# Fitting a nanobody to a glutamate-lined strand

A glutamate sits where a loop turns into a strand in our target, the bacterial nucleoid-associated protein UT28_C0001G0047. Around it lie more glutamates, a lysine and several valines. All structures and binding effects described here come from computation, and none has been measured in a laboratory.

Target sequence: MLDKAKQLYDLQKKARAIQKELKETEVEAKAANGLVSVVFNGEQHIQEVVIDESLLKPENKRDLEKALQQCIAEAVSRVQALAAEKMKAIAGDLNIPGM

Starting nanobody: QVQLQESGGGLVQAGGSLRLSCAASGNIHSISIMGWYRQAPGKERELVASIRRGGRAYYADSVKGRFTISRDNAKNTVYLQMNSLKPEDTAVYYCAATGPTIVPRGINLLGVIDYWGQGTQVTVSS

Co-folded model of the target and the binder:
């Protein structure tokens, strides 16, 4: 039977490796037909925001605000799904029920 | 729906410089990452450098400090400035582009590239 301290050490090692992978993984979301985009890393840190110059006029303010809201919401949702998928793989390796 | 047109390859002596260009046309707003890959005879195609629309760039370790990738979004063109060229940089250089994806930084993206250029030969003589 494996020692509990060794099992905890192995789990911490796997969790650190996944955290490093998530930090280095990037997720992009686009809106406004590709004229607005945002990039987050797997730890939900924003990396890049791009707005096409054609949207940089006062009459486009509302459309730009909606596009940014859509981009950010989509990127966060995809990052959260990615993180959950990685943690599910760890739970499966350790035979953890419920996940 | 995206076409990539490369230019700027050629023959250069070791220590010299070349600048590659890749112009994108067609459905350019679907492109998120553009970059350069190279393939030497008998070797697998490898990532050289890539750049996102916002200008964030990645470089293979073998070219860091010598090569600079840049992007002109108004012209939909990506450039690779290659300085301090070595004979081992000899290869066919391919422009590549892909759309939005989940991308680990620093990983070779060969399996997710949507569009390739025809390639341009770079030969570095000693």
């Amino acid at each position: 039977m494996l020692d509990k301290a060794k099992q905890l050490y192995d789990l911490q090692k796997k969790a650190r490796a996944i955290q490093k992978e998530l930090k280095e993984t990037e997720v992009e979301a686009k809106a406004a037909n590709g004229l607005v985009s945002v990039v987050f890393n797997g730890e939900q840190h924003i990396q890049e925001v791009v707005i096409d110059e054609s949207l940089l006029k006062p009459e486009n303010k509302r459309d730009l605000e909606k596009a940014l809201q859509q981009c950010i919401a989509e990127a966060v949702s995809r990052v959260q799904a990615l993180a959950a998928e990685k943690m599910k793989a760890i739970a499966g390796d350790l035979n953890i029920p419920g996940m | 729906q995206v076409q990539l047109q490369e230019s700027g390859g050629g023959l250069v002596q070791a220590g010299g410089s070349l600048r590659l260009s890749c112009a994108a046309s067609g459905n350019i707003h679907s492109i998120s990452i553009m970059g350069w890959y190279r393939q030497a005879p008998g070797k697998e195609r490898e990532l050289v450098a890539s750049i996102r629309r916002g200008g964030r760039a990645y470089y293979a370790d073998s070219v860091k400090g010598r090569f600079t990738i840049s992007r002109d979004n108004a012209k939909n063109t990506v450039y690779l400035q290659m300085n301090s060229l070595k004979p081992e940089d000899t290869a066919v250089y391919y422009c590549a582009a892909t759309g939005p994806t989940i991308v680990p930084r620093g990983i070779n993206l060969l399996g997710v590239i949507d569009y390739w250029g025809q390639g341009t030969q770079v030969t570095v003589s000693s």

Numbering is sequential along each chain, with no antibody scheme. Each design changes the running best, initially the starting nanobody, in its binding loops: CDR1, CDR2 and CDR3.

## Design 1: I31L, R52G, R53N

What happens when I31L in CDR1 joins R52G and R53N in CDR2?

Prediction: Computed binding goes down. The binder's Arg52 forms salt bridges with target Glu26 and Glu28, which glycine cannot do. Losing two arginines beside an acidic surface is a plausible cause, but the variant has no reliable pose and no change is isolated.

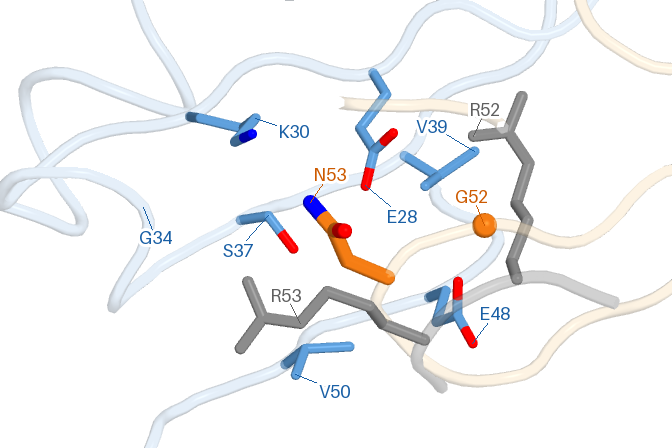
R53N and R52G near target Glu28, Lys30 and Glu48, with old side chains gray, new ones orange and target residues blue. In every panel, a dashed line is a polar contact in that particular model; the text follows the consensus of the predictions, so the two can differ.

## Design 2: R56S

How does R56S fare in CDR2?

Prediction: It is expected to reduce affinity. The binder's Arg56 pairs with target Glu26, hydrogen-bonds to Gln47 and rests against Gln47 and Glu48. Serine probably lacks the reach and charge for that role in this pose.

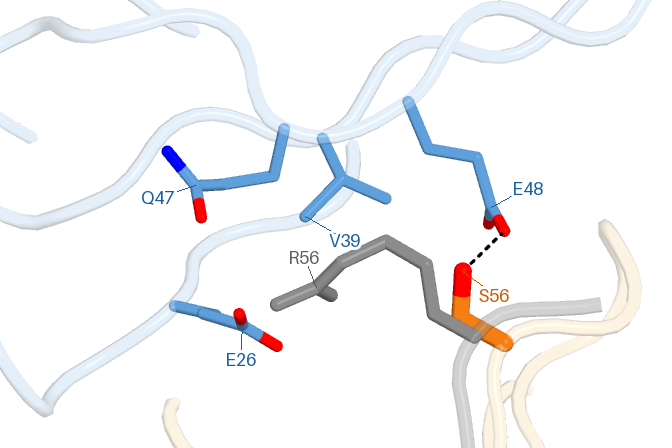
R56S beside target Glu26, Gln47 and Glu48.

## Design 3: S32Q, R52Y, G55N

What do S32Q, R52Y and G55N do together?

Prediction: They are predicted to diminish binding. The binder's Ser32 hydrogen-bonds to target Glu28 and Lys30, and its Gly55 backbone to target Glu48. Larger residues may disturb these bonds, while tyrosine removes Arg52's charge. The variant's own placement is uncertain.

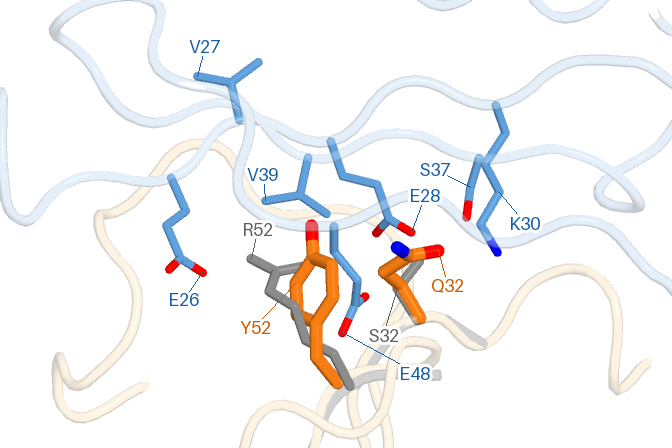
R52Y and S32Q overlaid on the earlier pose, near target Glu26, Glu28 and Lys30.

## Design 4: H29Y, R56S

What if H29Y in CDR1 accompanies R56S?

Prediction: The pair is predicted to be harmful. The binder's His29 leans on target Leu35 and bonds through its backbone to Lys30. R56S already fares worse alone, so the tyrosine's effect is unknown.

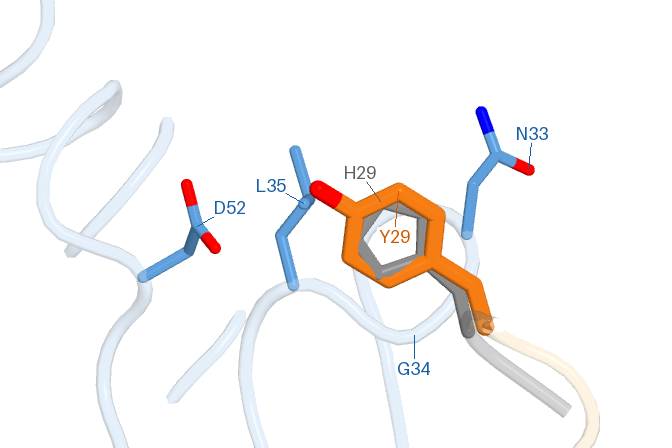
H29Y near target Gly34 and Leu35.

## Design 5: G54E, P104L

Where does G54E with P104L lead?

Prediction: Computed binding falls. The binder's Gly54 backbone bonds to target Glu48, so a glutamate here may be repelled. Its Pro104, in CDR3, only grazes target Glu24 and Thr25, though replacing proline could also loosen the loop.

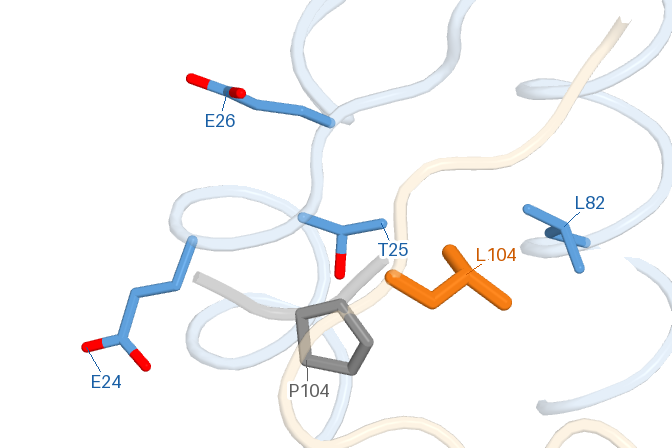
P104L near target Glu24, Thr25 and Glu26.

## Design 6: S30M, G54V, R105N

How about S30M, G54V and R105N, one in each loop?

Prediction: This set is expected to reduce affinity. The binder's Arg105 makes a backbone bond with target Glu24 and a salt bridge with Glu26. Asparagine cannot keep the bridge, although the other changes may share the blame.

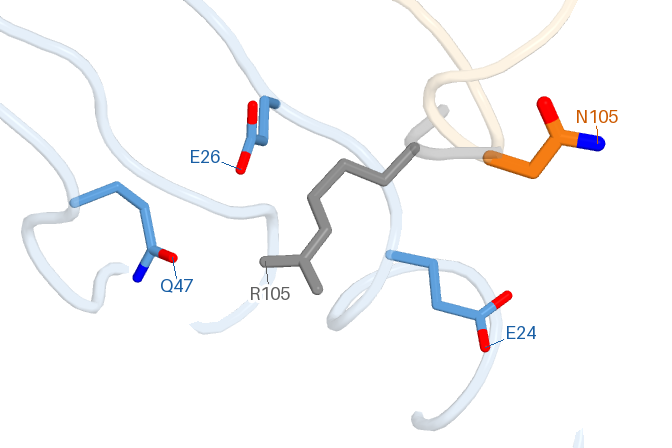
R105N beside target Glu24, Glu26 and Gln47.

## Design 7: S30N, I31N, S32I

What comes of rewriting CDR1 with S30N, I31N and S32I?

Prediction: The rewrite is predicted to diminish binding. Target Lys30 hydrogen-bonds with the binder's Ile31 backbone and with Ser32. Isoleucine at 32 has no hydroxyl to offer, which may matter, but there is no dependable pose to check.

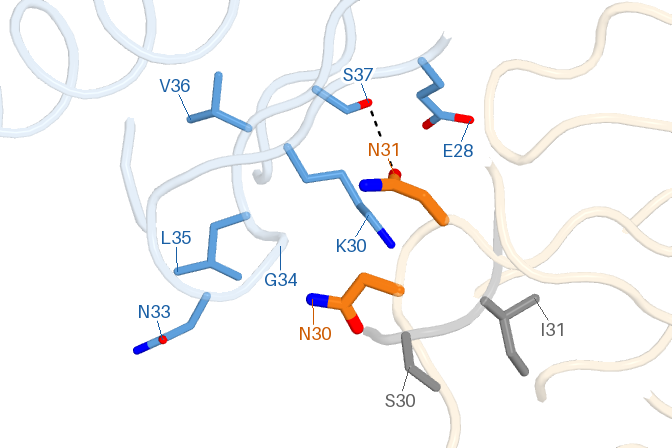
I31N and S30N near target Glu28, Lys30 and Leu35.

## Design 8: I102R

What does I102R do in CDR3?

Prediction: Computed binding goes down. The binder's Ile102 lies against target Val27, a nonpolar contact that arginine may serve poorly in this loop arrangement. An acidic target does not favor positive charge everywhere.

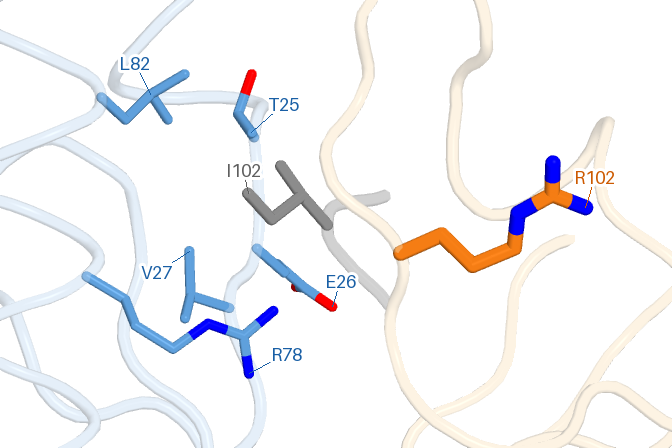
I102R overlaid on the earlier pose, near target Glu26 and Val27.

## Design 9: P104R

And P104R, two positions along?

Prediction: It is predicted to be harmless, with no clear gain, and is not kept. Like proline, arginine only brushes target Glu24 and Thr25. The binder's Arg52 loses its salt bridge to target Glu28 at no evident net cost.

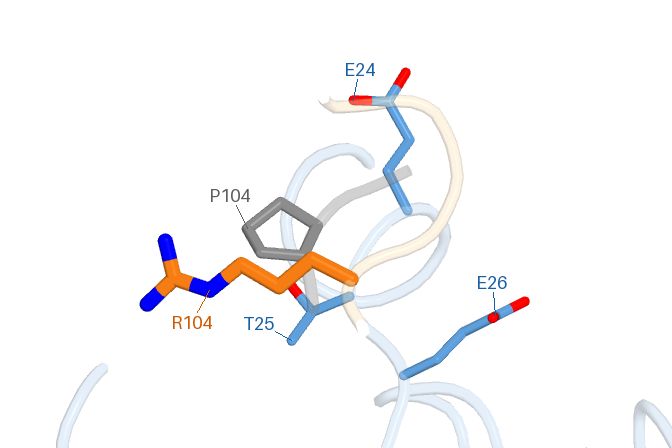
P104R beside target Glu24, Thr25 and Glu26.

## Design 10: S30T, I102Y, V103N

What follows from S30T in CDR1 with I102Y and V103N in CDR3?

Prediction: The trio is predicted to boost binding greatly and becomes the running best. The pose shifts. The backbone bond to target Glu26 passes from binder position 103 to Tyr102, which also packs against that glutamate and hydrogen-bonds to it. The new Asn103 rests on target Glu24, while Thr30 makes no lasting contact.

Target Glu28 gains a backbone bond with binder Pro100, packing from Ser32 and a salt bridge from Arg53 in place of Arg52. The binder's Ser32 lets go of target Lys30, and Arg52 of target Val39. Better alignment of CDR3 along the strand probably explains the gain, though no single change can claim it.

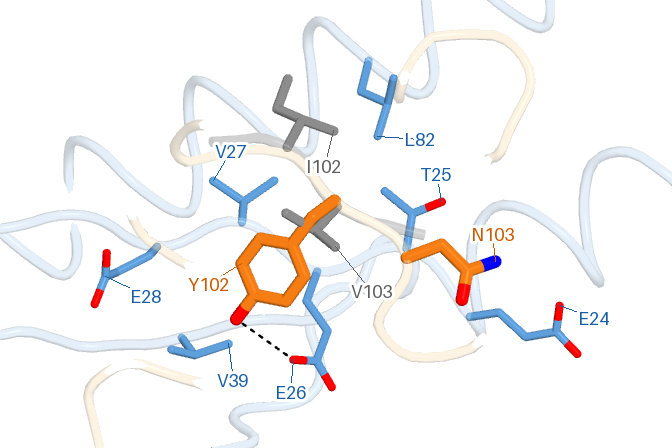
I102Y and V103N along target Glu24, Glu26 and Glu28.

## Design 11: S32K, G54K

How do two lysines, S32K and G54K, fare?

Prediction: Computed binding drops sharply. The binder's Ser32 nestles against target Glu28 and hydrogen-bonds to it, while Gly54 skims target Glu48 and Val50. Long side chains may not fit here despite their attractive charge.

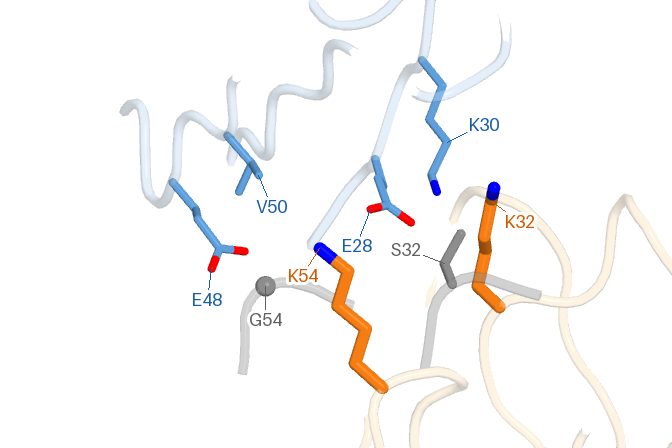
S32K and G54K near target Glu28, Lys30 and Glu48.

## Design 12: P104R

What does P104R do in the shifted pose?

Prediction: This time it is predicted to be very harmful. The binder's Pro104 now presses against target Glu26, and the variant finds no convincing placement. With these neighbors, the loop may depend on proline's packing or stiffness.

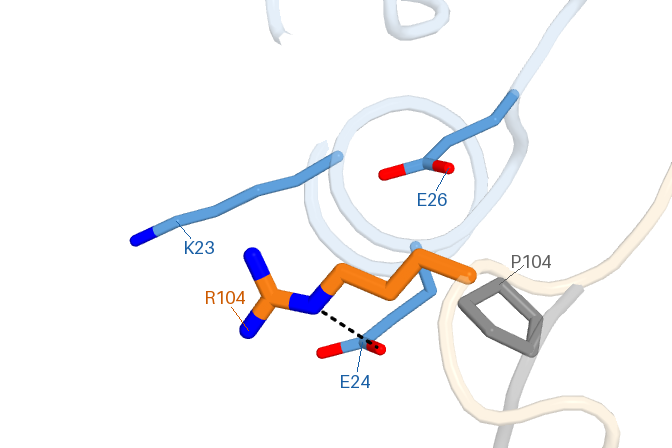
P104R near target Lys23, Glu24 and Glu26.

## Design 13: R56S

How does R56S behave in this running best?

Prediction: It is expected to enhance affinity and is carried forward. The binder gives up Arg56's salt bridge to target Glu26, but Ser56 hydrogen-bonds to target Glu48 through both backbone and side chain. Binder Gly55 also gains a backbone bond to Glu48, and Arg53 settles against target Glu28. Unlike the starting pose in design 2, this one seems to suit a short polar residue.

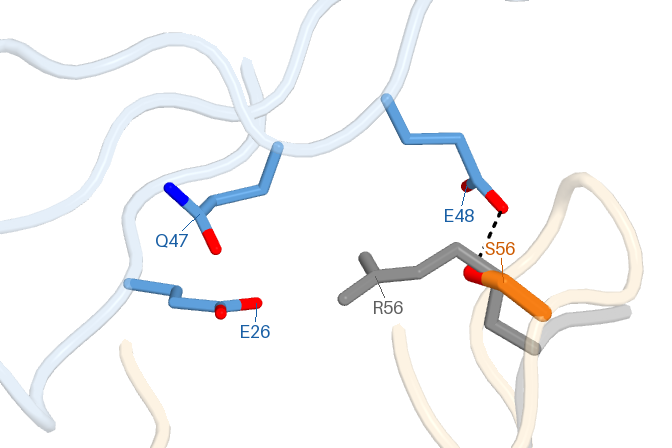
R56S with target Glu26, Gln47 and Glu48.

## Design 14: P100A, N103V

What if P100A comes with N103V, which restores the original valine?

Prediction: Computed binding goes down steeply. The binder's Pro100 contacts target Glu28 and Arg78 through packing and backbone bonds, whereas alanine hardly reaches Glu28. The pose shifts, binder Val103 resumes its backbone bond with target Glu26, and Arg53 loses its salt bridge. This looks like a slide toward the starting alignment, which either change could cause.

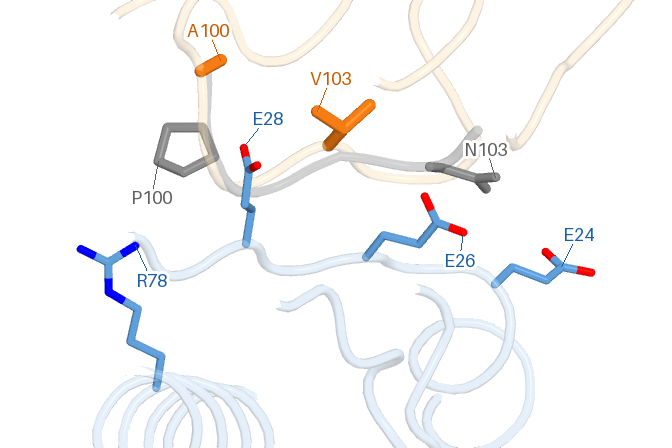
P100A and N103V near target Glu26, Glu28 and Arg78.

## Design 15: S32N, P104Y

What is the effect of S32N with P104Y?

Prediction: The pair is expected to reduce affinity greatly. The binder's Ser32 sits against target Glu28, and its Pro104 against target Glu26. Extra bulk could disrupt either contact, but the variant's pose is too uncertain to tell.

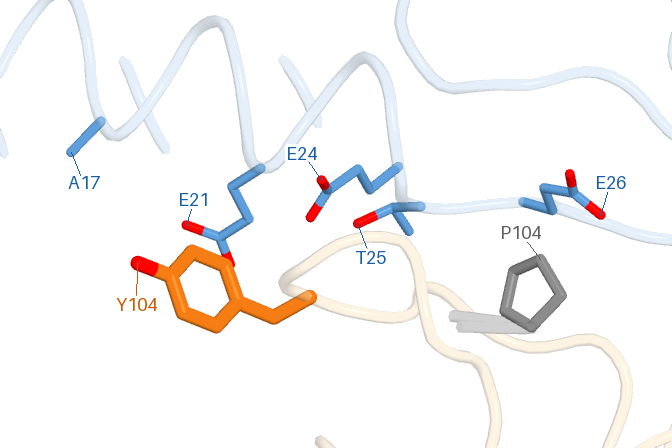
P104Y overlaid on the earlier pose, near target Glu24, Thr25 and Glu26.

## Design 16: I31P, L110Y

How do I31P in CDR1 and L110Y in CDR3 play out?

Prediction: They are predicted to diminish binding severely. The binder's Ile31 only grazes target Glu28, and its Leu110 target Glu21 and Thr25, so the contacts do not explain this. Proline might distort CDR1.

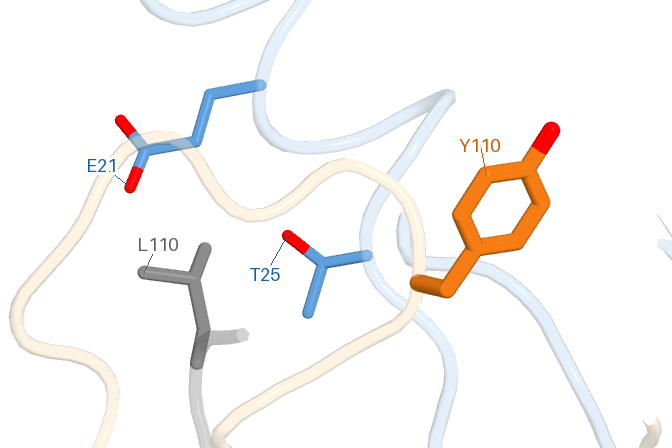
L110Y overlaid on the earlier pose, near target Glu21 and Thr25.

## Design 17: Y102R, P104R

What happens with two CDR3 arginines, Y102R and P104R?

Prediction: Computed binding goes up, and both are kept. The binder's Arg102 retains the backbone bond with target Glu26 and trades tyrosine's hydrogen bond and packing for a salt bridge. Its Arg104 barely meets the target, and Arg53, Pro100 and Asn103 each lose some packing.

The new bridge may outweigh those losses. The shifted pose and the absence of Arg56 could explain the contrast with designs 8 and 12, but neither change is tested alone in this setting.

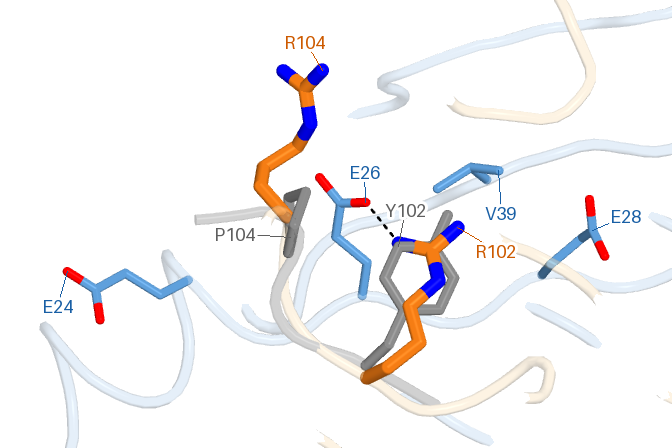
Y102R and P104R beside target Glu24, Glu26 and Glu28.

## Design 18: R52Y, R53I, G55N

What do R52Y, R53I and G55N do to CDR2?

Prediction: They are predicted to be very harmful and are not kept. The binder's Arg52 and Arg53 form salt bridges with target Glu26 and Glu28 respectively, which neutral replacements cannot supply. Asparagine might also upset Gly55's backbone bond to target Glu48, though no trustworthy pose shows this.

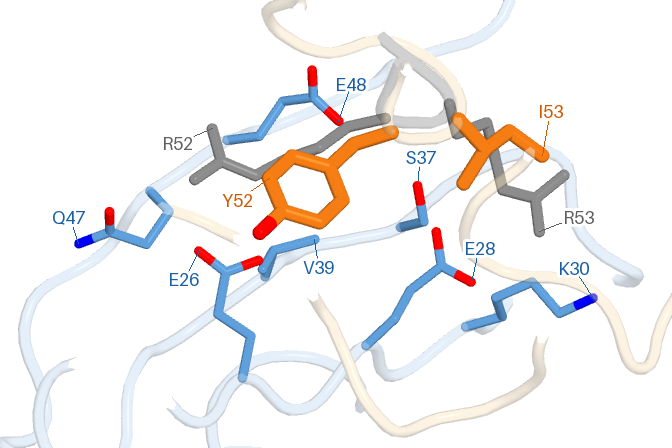
R53I and R52Y overlaid on the earlier pose, near target Glu26, Glu28 and Glu48.

## What this target wants

Design 17 is the overall best, carrying S30T, R56S, I102R, V103N and P104R. It is predicted to bind far better than the start, with a confidently modelled interface.

Final sequence: QVQLQESGGGLVQAGGSLRLSCAASGNIHTISIMGWYRQAPGKERELVASIRRGGSAYYADSVKGRFTISRDNAKNTVYLQMNSLKPEDTAVYYCAATGPTRNRRGINLLGVIDYWGQGTQVTVSS

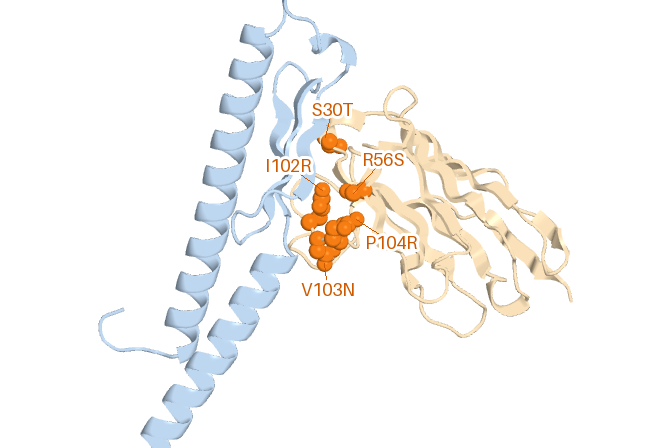
The final complex, with the target pale blue, the binder pale orange and side chains that differ from the start as orange spheres.

The predictions favor a CDR3 that pairs backbone to backbone with the target strand, with binder Pro100 opposite Glu28 and position 102 opposite Glu26. In that alignment, reached with Asn103 in place, position 102 suits a side chain that can bond to the glutamate. The binder's Thr101 adds a hydrogen bond to target Arg78, and its Leu109 a nonpolar contact with target Leu82.

They also favor well-placed positive charge, with binder Arg52 and Arg102 on target Glu26 and binder Arg53 on target Glu28. Small residues suit the close approaches: binder Ser32 at target Glu28, and binder Gly54, Gly55 and Ser56 at target Glu48.

The predictions disfavor designs that remove Arg52 or Arg53, enlarge binder positions 32, 54 or 55, or replace Pro100 and Asn103, although that evidence comes from combined changes. At binder positions 56, 102 and 104, the preferred side chain appears to depend on the pose and the neighbors, so a rejected change is worth another look once those have altered.